A minibinder against a bacterial DUF2190 family protein

The site on this bacterial DUF2190 family protein poses a mixed chemical problem: its strands expose nonpolar side chains beside lysines, and its N-terminal segment offers open backbone. A binder must cover the nonpolar surface while compensating any polar groups it takes out of water. All structures and substitution effects described here are computed, not measured.

Target: MKIRTVKKLVSQVLAAADMTGATTTGTIDFDGALPVGALVLGWKAVVSGAFAGDTSAVLSVGITGDLDKYSANTAQSVFAAGTVGSLALAADAATGFSAAKTPRVTVTAATDFSDVVTEGTGAMVVTIYYIDTDGV

Starting binder: SDEYPFLNLRKIIVAKDRDEAVKYIKYLKEDIENFRDFFSEKAFEILDEFIRKLLKHAEKGDLKAAQKTLQDFIFNKDDILMKFFAKYQ

Co-folded model of the target and the binder:
């Protein structure tokens, strides 16, 4: 008998300067991956440096092809240092994948993400909480 | 076969209405009680308190308070969720 617990996946430091994108968005992938069958419960972000440079900055957490998969529709501001987070409220977030998945983080600025990169203060660590089901 | 004492957390989070949330909170309570022997007395007390608060909010239909209770527990009590099972895996 194997007892399956809640686990966490902790990102590397996600710095604004390392994000790539176009117009209003910057994206960056976790170095690690959610394992096969991971059922995501939620995530938190500890913002050590404000994603300043534009007039706002909003975080979403997801995967390639579904950038807000684990985000609630409520805006999570990273425009100031502090902790933000969301439960994974979407019904399809409760469905595990048949393969490991790299989470992708998106920061959306009001008009121009290049101003956030130029400011260069943005930094955070994102932790994703999940149940490991081994793909069952 | 594998056992998933916290699987119903996922179902509570994505529940479509109050009645479904209450149902899965009660299932979570049963699961925690069924795995009582794998928890220290302190961990069980903390889990029991969490479940009681969660159920109180859900039965009242206070979805925001229920979600905050869930979020606070998952983000701040993650050591309980992970630590106590690590010694039995």
């Amino acid at each position: 008998m194997k007892i399956r617990t809640v686990k966490k996946l902790v990102s590397q430091v996600l710095a604004a300067a390392d994000m790539t994108g176009a117009t209003t968005t910057g994206t960056i992938d976790f170095d690690g991956a959610l394992p096969v069958g991971a059922l995501v419960l939620g995530w938190k972000a500890v913002v050590s440096g404000a994603f300043a440079g534009d007039t706002s900055a909003v975080l979403s957490v997801g995967i390639t092809g579904d950038l807000d998969k684990y985000s609630a529709n409520t805006a999570q501001s990273v425009f100031a240092a502090g902790t933000v987070g969301s439960l994974a409220l979407a019904a399809d977030a409760a469905t595990g994948f048949s393969a490991a998945k790299t989470p992708r983080v998106t920061v959306t600025a009001a008009t121009d993400f290049s101003d956030v990169v130029t400011e260069g203060t943005g930094a955070m660590v994102v932790t994703i909480y999940y149940i490991d089901t081994d793909g069952v | 076969s594998d056992e998933y004492p916290f699987l119903n957390l996922r179902k509570i989070i994505v529940a479509k209405d109050r009645d479904e949330a209450v149902k899965y909170i009660k299932y979570l309570k049963e699961d925690i009680e069924n795995f009582r022997d794998f928890f220290s007395e302190k961990a069980f007390e903390i889990l029991d308190e969490f479940i009681r608060k969660l159920l109180k909010h859900a039965e009242k239909g206070d979805l925001k308070a229920a979600q905050k209770t869930l979020q606070d527990f998952i983000f701040n009590k993650d050591d309980i969720l992970m630590k106590f099972f690590a010694k039995y895996q």

The 89-residue binder meets the target mainly through its N-terminal loop and helices 1 and 4. Each mutant is compared with the parent, the best design up to that point.

1. Changing leucine 7 to glutamate and leucine 9 to glutamine, both in helix 1, sharply lowers computed binding. In the parent, binder Leu9 rests on target Leu41, and Leu7 only grazes target Leu39 and Ile131. Polar side chains probably suit this greasy patch poorly, but the mutant has no reliable placement to inspect. The parent stays.

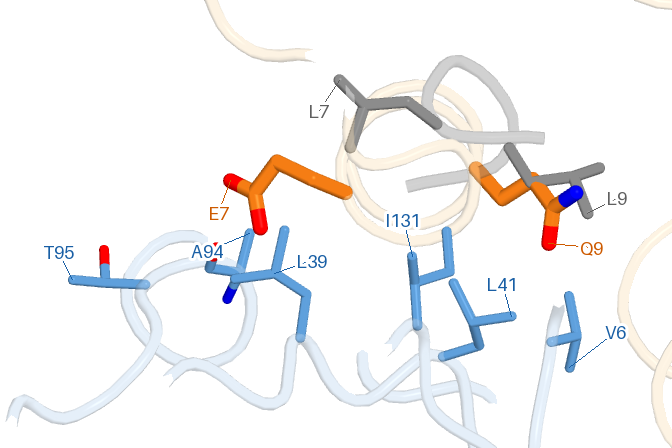
Leucine 7 to glutamate and leucine 9 to glutamine, overlaid on the parent pose near target Leu39, Leu41 and Ile131, with old side chains gray, new ones orange and target residues blue. Only one of the repeated predictions is pictured each time, with dashes for its possible hydrogen bonds; the discussion ignores those that don't recur across predictions.

2. With proline 5 to histidine and glutamine 67 to methionine, the modelled interaction gets much weaker, and both are discarded. The N-terminal proline lies against target Ile3, whereas histidine merely brushes target Arg4, and binder Asp2 loses its salt bridge to that arginine. Methionine in helix 4 keeps the contact with target Leu87, so a disturbed loop is the likelier cause.

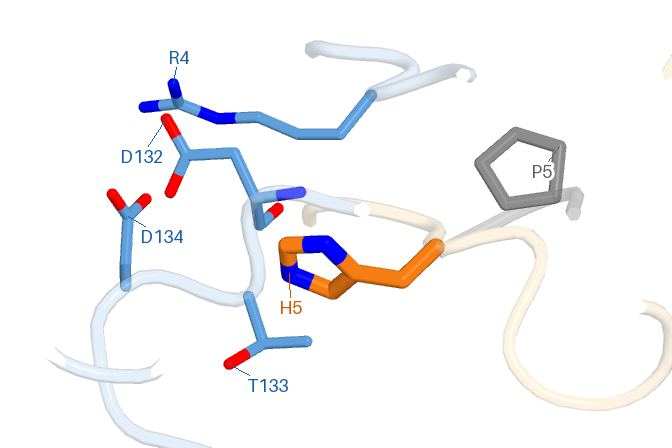
Proline 5 to histidine near target Arg4 and Thr133, with the parent laid onto the new pose.

3. Leucine 9 to isoleucine with glutamine 71 to valine is predicted to destabilize the complex. The new residues retain their partners, target Leu41 and Leu87 respectively, but binder Ile74 loses contact with target Leu41. Two β-branched side chains may fit these helical positions less well. Neither is kept.

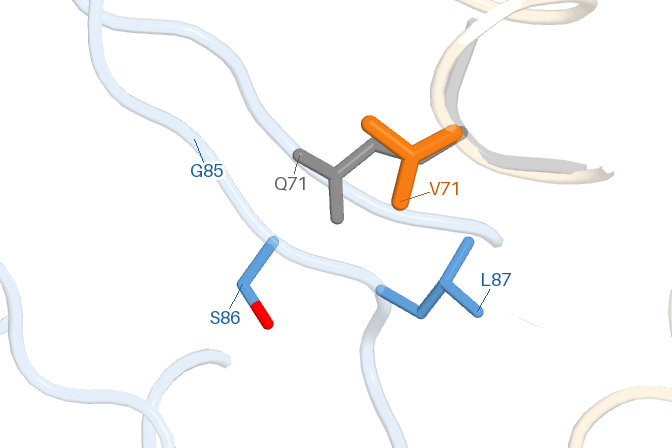
Glutamine 71 to valine beside target Gly85, Ser86 and Leu87.

4. Phenylalanine 6 to alanine and arginine 10 to phenylalanine send computed binding far down. Loop position 6 trades target Val6 for Ile131. In helix 1, the new ring keeps target Leu41 and exchanges Leu39 for Ala94 and Ile131. The bridge from binder Asp2 to target Arg4 also breaks, suggesting that the loop is displaced. The parent is retained.

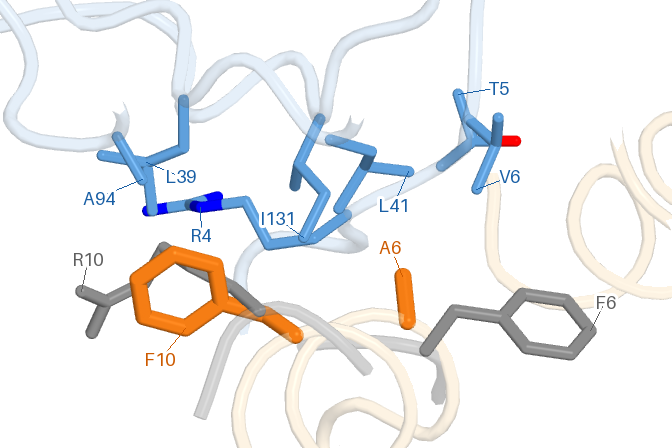
Phenylalanine 6 to alanine and arginine 10 to phenylalanine among target Val6, Leu39, Leu41, Ala94 and Ile131.

5. Valine 14 to serine, paired with leucine 81 to methionine, is predicted to destabilize the complex severely and is dropped. The original residues, in helices 1 and 4, cover target Ala91 and Val6 respectively. Serine offers less nonpolar surface and methionine is more flexible, but with the mutant's position uncertain, neither can be singled out.

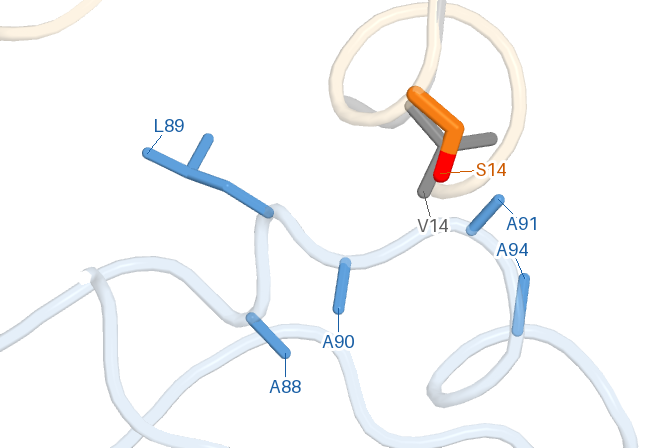
Valine 14 to serine, overlaid on the parent pose near target Leu89, Ala91 and Ala94.

6. On changing arginine 10 to lysine and phenylalanine 38 to tyrosine, computed binding goes up. Arginine lies against target Leu39 and Leu41; lysine contacts Val40, Leu41 and Ala94 and hydrogen-bonds to the target backbone at Val40, Ala88 and Ala93. Its compact ammonium group seems well suited to these carbonyls. Tyrosine in helix 2 preserves the contacts with target Met1 and Ile3, making lysine the likelier, though untested, source of the gain. This mutant becomes the parent.

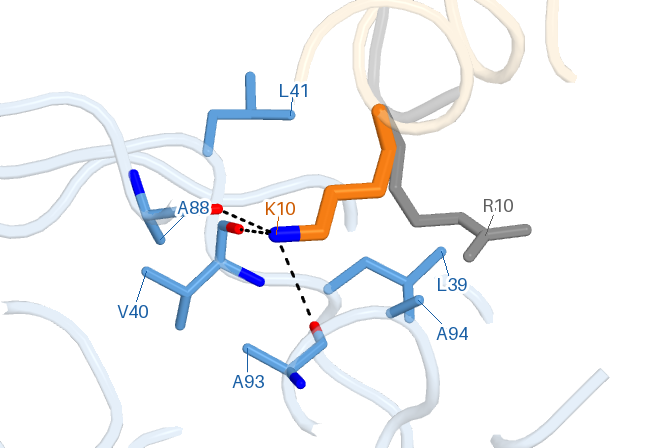
Arginine 10 to lysine among target Val40, Leu41, Ala88 and Ala93.

7. Isoleucine 74 to leucine and aspartate 78 to leucine, both in helix 4, leave computed binding about level. Position 74 keeps target Leu41 but loses Tyr129. Position 78 gives up its salt bridge to target Lys8, stays on Tyr129 and adds Val6. Nonpolar contact may offset the lost charge pair. The parent stands.

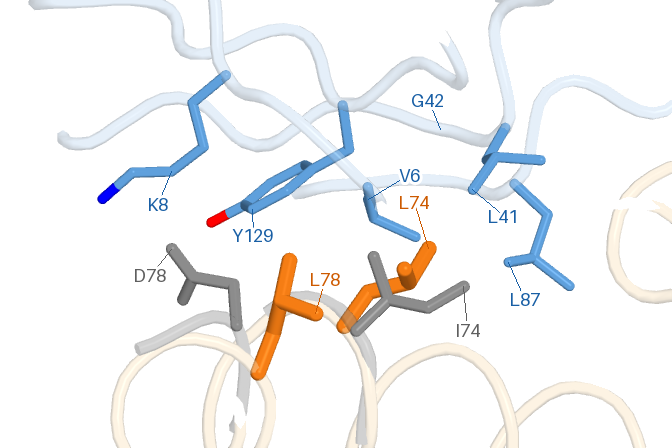
Isoleucine 74 to leucine and aspartate 78 to leucine near target Val6, Lys8, Leu41 and Tyr129.

8. The modelled interaction gets weaker with proline 5 to valine and isoleucine 74 to valine. Position 5 exchanges its packing on target Ile3 for a backbone hydrogen bond with target Arg4. One carbon shorter, position 74 still touches target Tyr129 but no longer Leu41. Both losses plausibly leave nonpolar surface less well covered, and the pair is set aside.

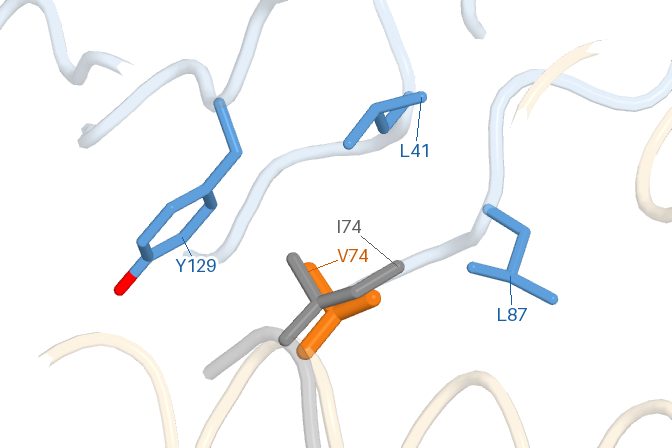
Isoleucine 74 to valine near target Leu41, Leu87 and Tyr129.

9. Aspartate 78 to asparagine with phenylalanine 84 to histidine has little effect on predicted stability. The neutral amide leaves target Lys8 and Tyr129 for Val6, while loop position 84 has no lasting target contact in either form. The aspartate's salt bridge again appears dispensable. Neither substitution is adopted.

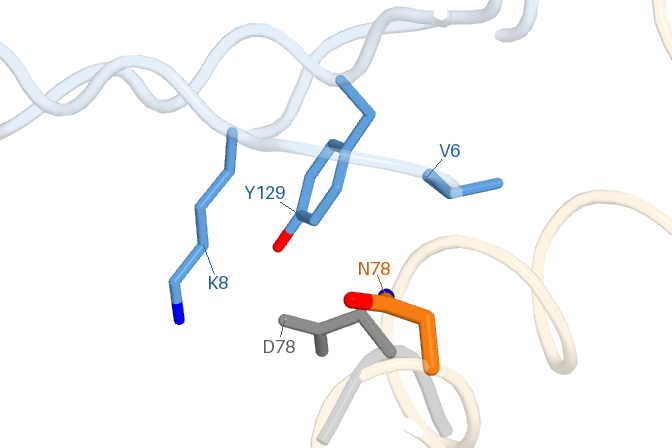
Aspartate 78 to asparagine near target Val6, Lys8 and Tyr129.

10. After glutamine 67 to arginine and lysine 87 to glutamate, the modelled interaction is essentially unchanged, as is the parent. Arginine lies on target Leu87 and Leu89 just as glutamine does, presumably through its aliphatic stem. The charge reversal falls in the binder's C-terminal loop, at a residue with no persistent target contact.

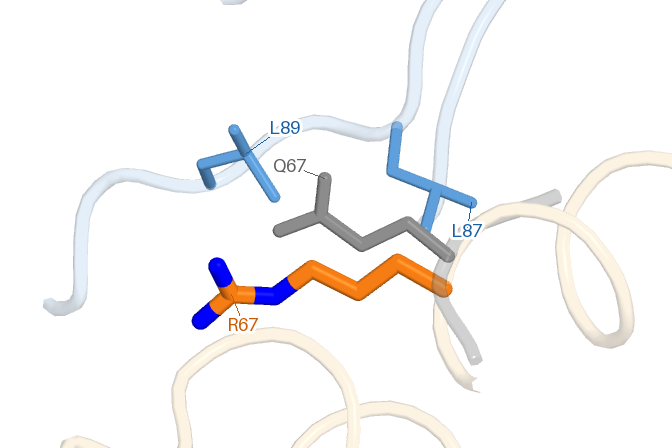
Glutamine 67 to arginine beside target Leu87 and Leu89.

11. Glutamine 67 to isoleucine together with phenylalanine 75 to tyrosine makes the modelled interaction far weaker. The binder shifts, and both helix 4 positions disengage: 67 from target Leu87 and Leu89, and 75 from target Trp43, Lys44, Gly85 and Tyr129. The ring's pocket may not accommodate a hydroxyl, although the branched isoleucine could also be responsible. Both are rejected.

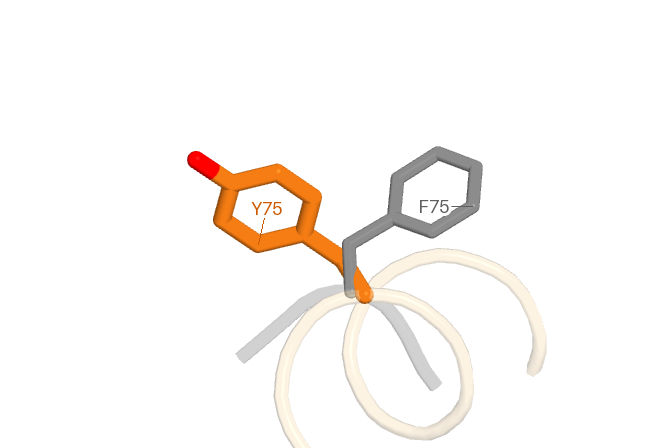
Phenylalanine 75 to tyrosine, with the parent laid onto the new pose and no target residue near enough to draw.

12. Aspartate 78 to glutamate plus isoleucine 80 to valine is predicted to stabilize the complex. Glutamate preserves the salt bridge to target Lys8 and the contact with Tyr129, and now also packs against the lysine and hydrogen-bonds to the tyrosine. Its extra methylene probably provides the reach. Position 80, also in helix 4, makes no regular target contact, though an indirect effect is possible. Both substitutions pass into the new parent.

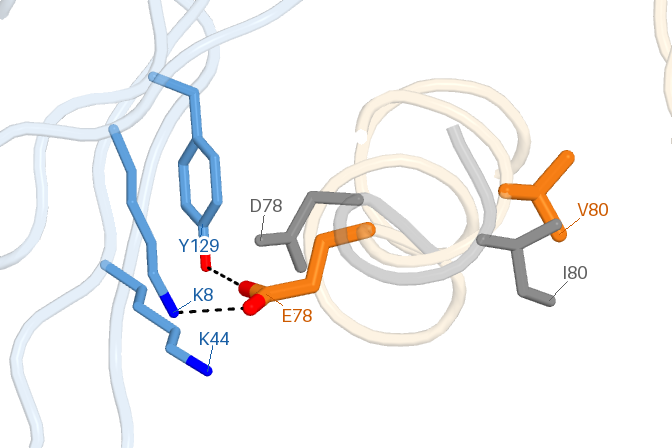
Aspartate 78 to glutamate and isoleucine 80 to valine, with target Lys8, Lys44 and Tyr129.

13. With aspartate 2 to glutamate and methionine 82 to phenylalanine, computed binding goes down. Loop position 2 keeps its salt bridge to target Arg4 but stops packing against it. In helix 4, phenylalanine retains target Val6, Lys7 and Tyr129 and loses Lys8, against which binder Glu78 also ceases to pack. A rigid ring may follow this surface less closely than methionine. The parent stays.

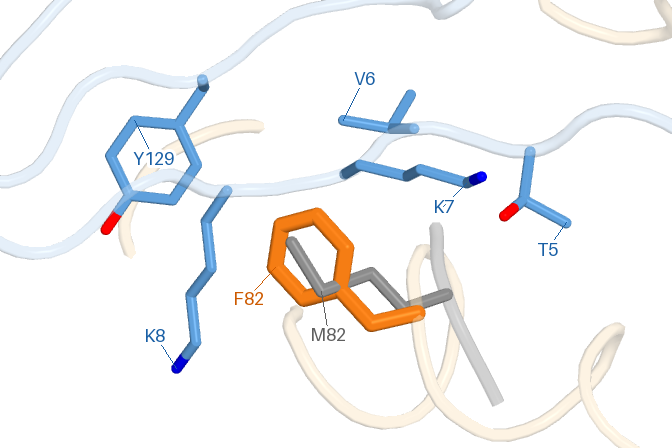
Methionine 82 to phenylalanine near target Val6, Lys7, Lys8 and Tyr129.

14. Isoleucine 46 to leucine and phenylalanine 84 to leucine leave predicted stability much as it is. Position 46, in helix 3, remains off the interface. Binder Leu84 newly reaches target Ile3 and Thr5, but binder Glu3 and Glu78 lose packing on target Ile3 and Lys8, perhaps cancelling the gain. Neither is carried forward.

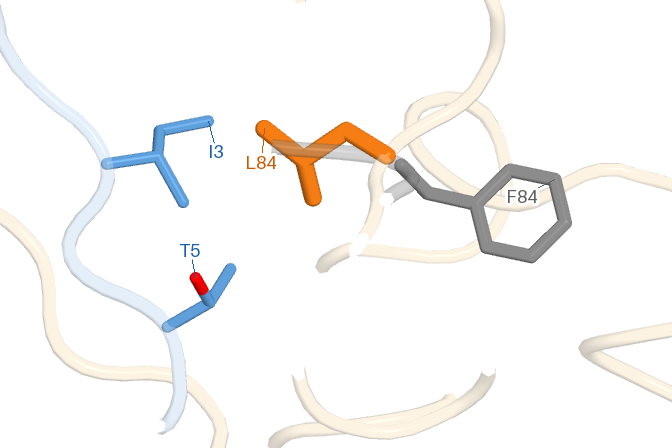
Phenylalanine 84 to leucine beside target Ile3 and Thr5.

15. The combination of glutamate 3 to tyrosine and lysine 87 to glutamate weakens the modelled interaction and is discarded. Tyrosine keeps the loop's backbone hydrogen bonds to target Lys2 and Arg4 and its contact with Met1, but loses Ile3. Because binder Glu87 makes no stable contact and is tolerated in mutant 10, the bulky ring is the more probable cause.

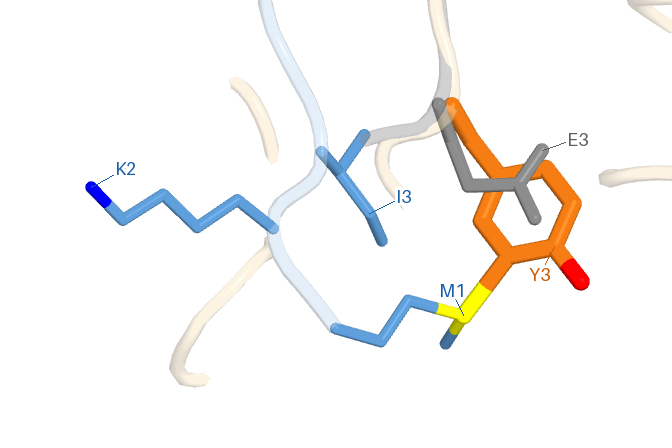
Glutamate 3 to tyrosine beside target Met1, Lys2 and Ile3.

16. Glutamate 3 to aspartate with glutamate 78 to aspartate lowers computed binding. Position 3 holds its backbone hydrogen bonds but no longer lies against target Met1 and Ile3. Position 78 retains its salt bridge, yet loses its packing on target Lys8 and its hydrogen bond to Tyr129. As charge is conserved, length appears to matter at one or both positions. The glutamates are kept.

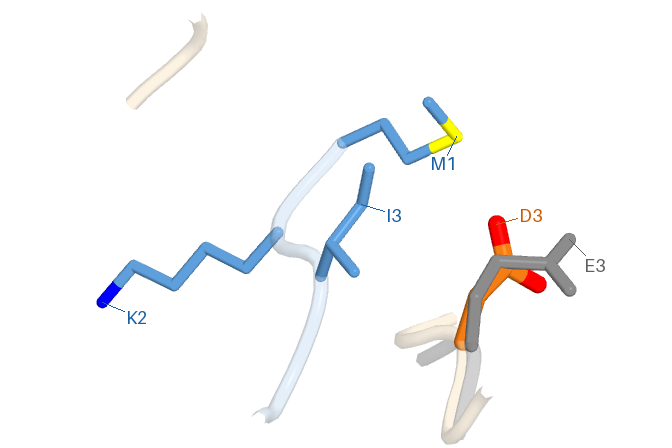
Glutamate 3 to aspartate beside target Met1, Lys2 and Ile3.

17. Aspartate 48 to methionine and phenylalanine 85 to lysine barely alter the modelled interaction. Position 48, in helix 3, stays clear of the target. Loop position 85 lets go of target Ile3 and Thr5, but binder Phe84 takes up contact with that isoleucine, which may compensate. The parent is retained.

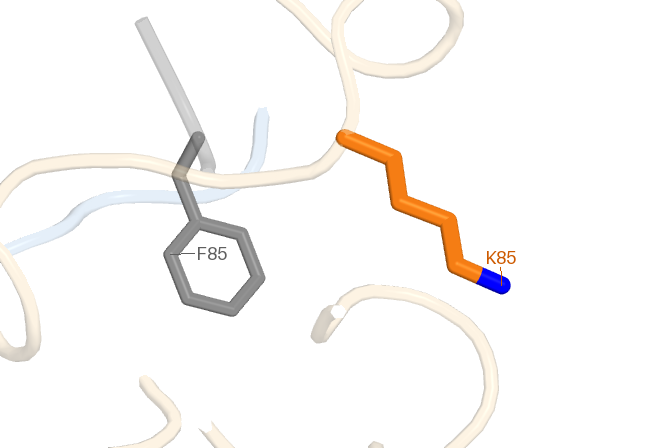
Phenylalanine 85 to lysine, with the parent laid onto the new pose and no target residue within drawing range.

18. Glutamine 71 to aspartate and leucine 81 to serine are predicted to destabilize the complex greatly, and neither is kept. In the parent, binder Gln71 lies along target Ser86 and Leu87 and hydrogen-bonds to the latter's backbone, while binder Leu81 covers target Val6. Short polar residues probably cannot replace this packing, though the mutant yields no dependable pose to confirm it.

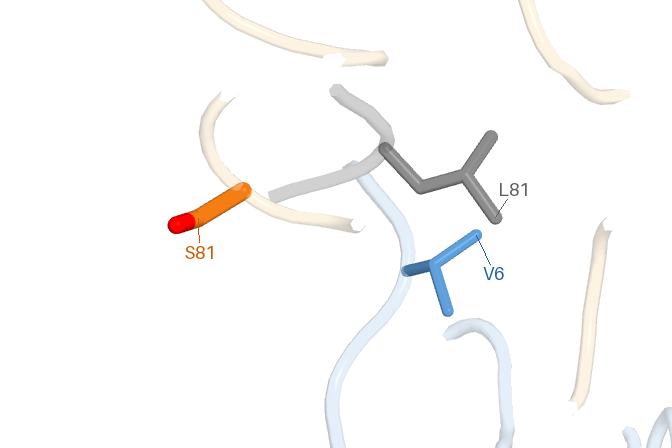
Leucine 81 to serine, overlaid on the parent pose beside target Val6.

The best design is mutant 12, which combines arginine 10 to lysine, phenylalanine 38 to tyrosine, aspartate 78 to glutamate and isoleucine 80 to valine. Its computed binding is far stronger than that of the starting binder, and its interface is modelled with confidence.

Final binder: SDEYPFLNLKKIIVAKDRDEAVKYIKYLKEDIENFRDYFSEKAFEILDEFIRKLLKHAEKGDLKAAQKTLQDFIFNKEDVLMKFFAKYQ

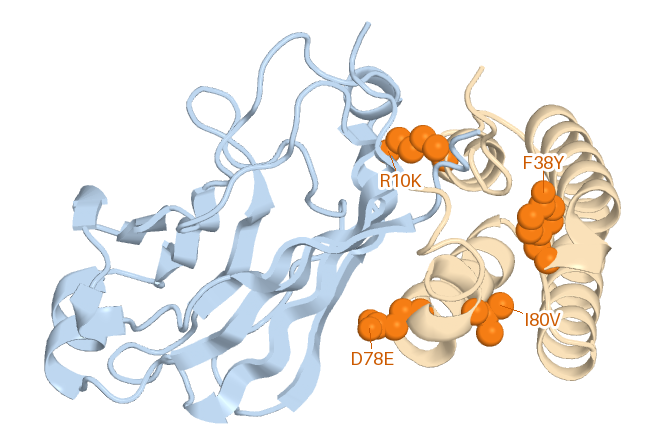
The final complex, with the target pale blue, the binder pale orange and side chains that differ from the start as orange spheres.

Since substitutions come in pairs, preferences at single positions are inferences. The predictions favor nonpolar cover for target Leu41 and Leu87, supplied by binder Leu9, Ile13, Leu70 and Ile74, with Phe75 against target Trp43 and Tyr129, and Leu81 and Met82 over target Val6. They also favor long polar side chains that both pack and hydrogen-bond: binder Lys10 at the target's backbone carbonyls, Gln71 along target Leu87, and Glu78 at target Lys8 and Tyr129. In the binder's N-terminal loop, they favor keeping Asp2, Glu3, Pro5 and Phe6 against the target's first residues. Binder positions 46, 48, 84 and 85 appear more permissive. The changes to avoid, by these predictions, are polar or smaller residues at the nonpolar contacts, shorter side chains at binder positions 3, 71 and 78, and new rings or added ring bulk at binder positions 3, 5, 10, 75 and 82.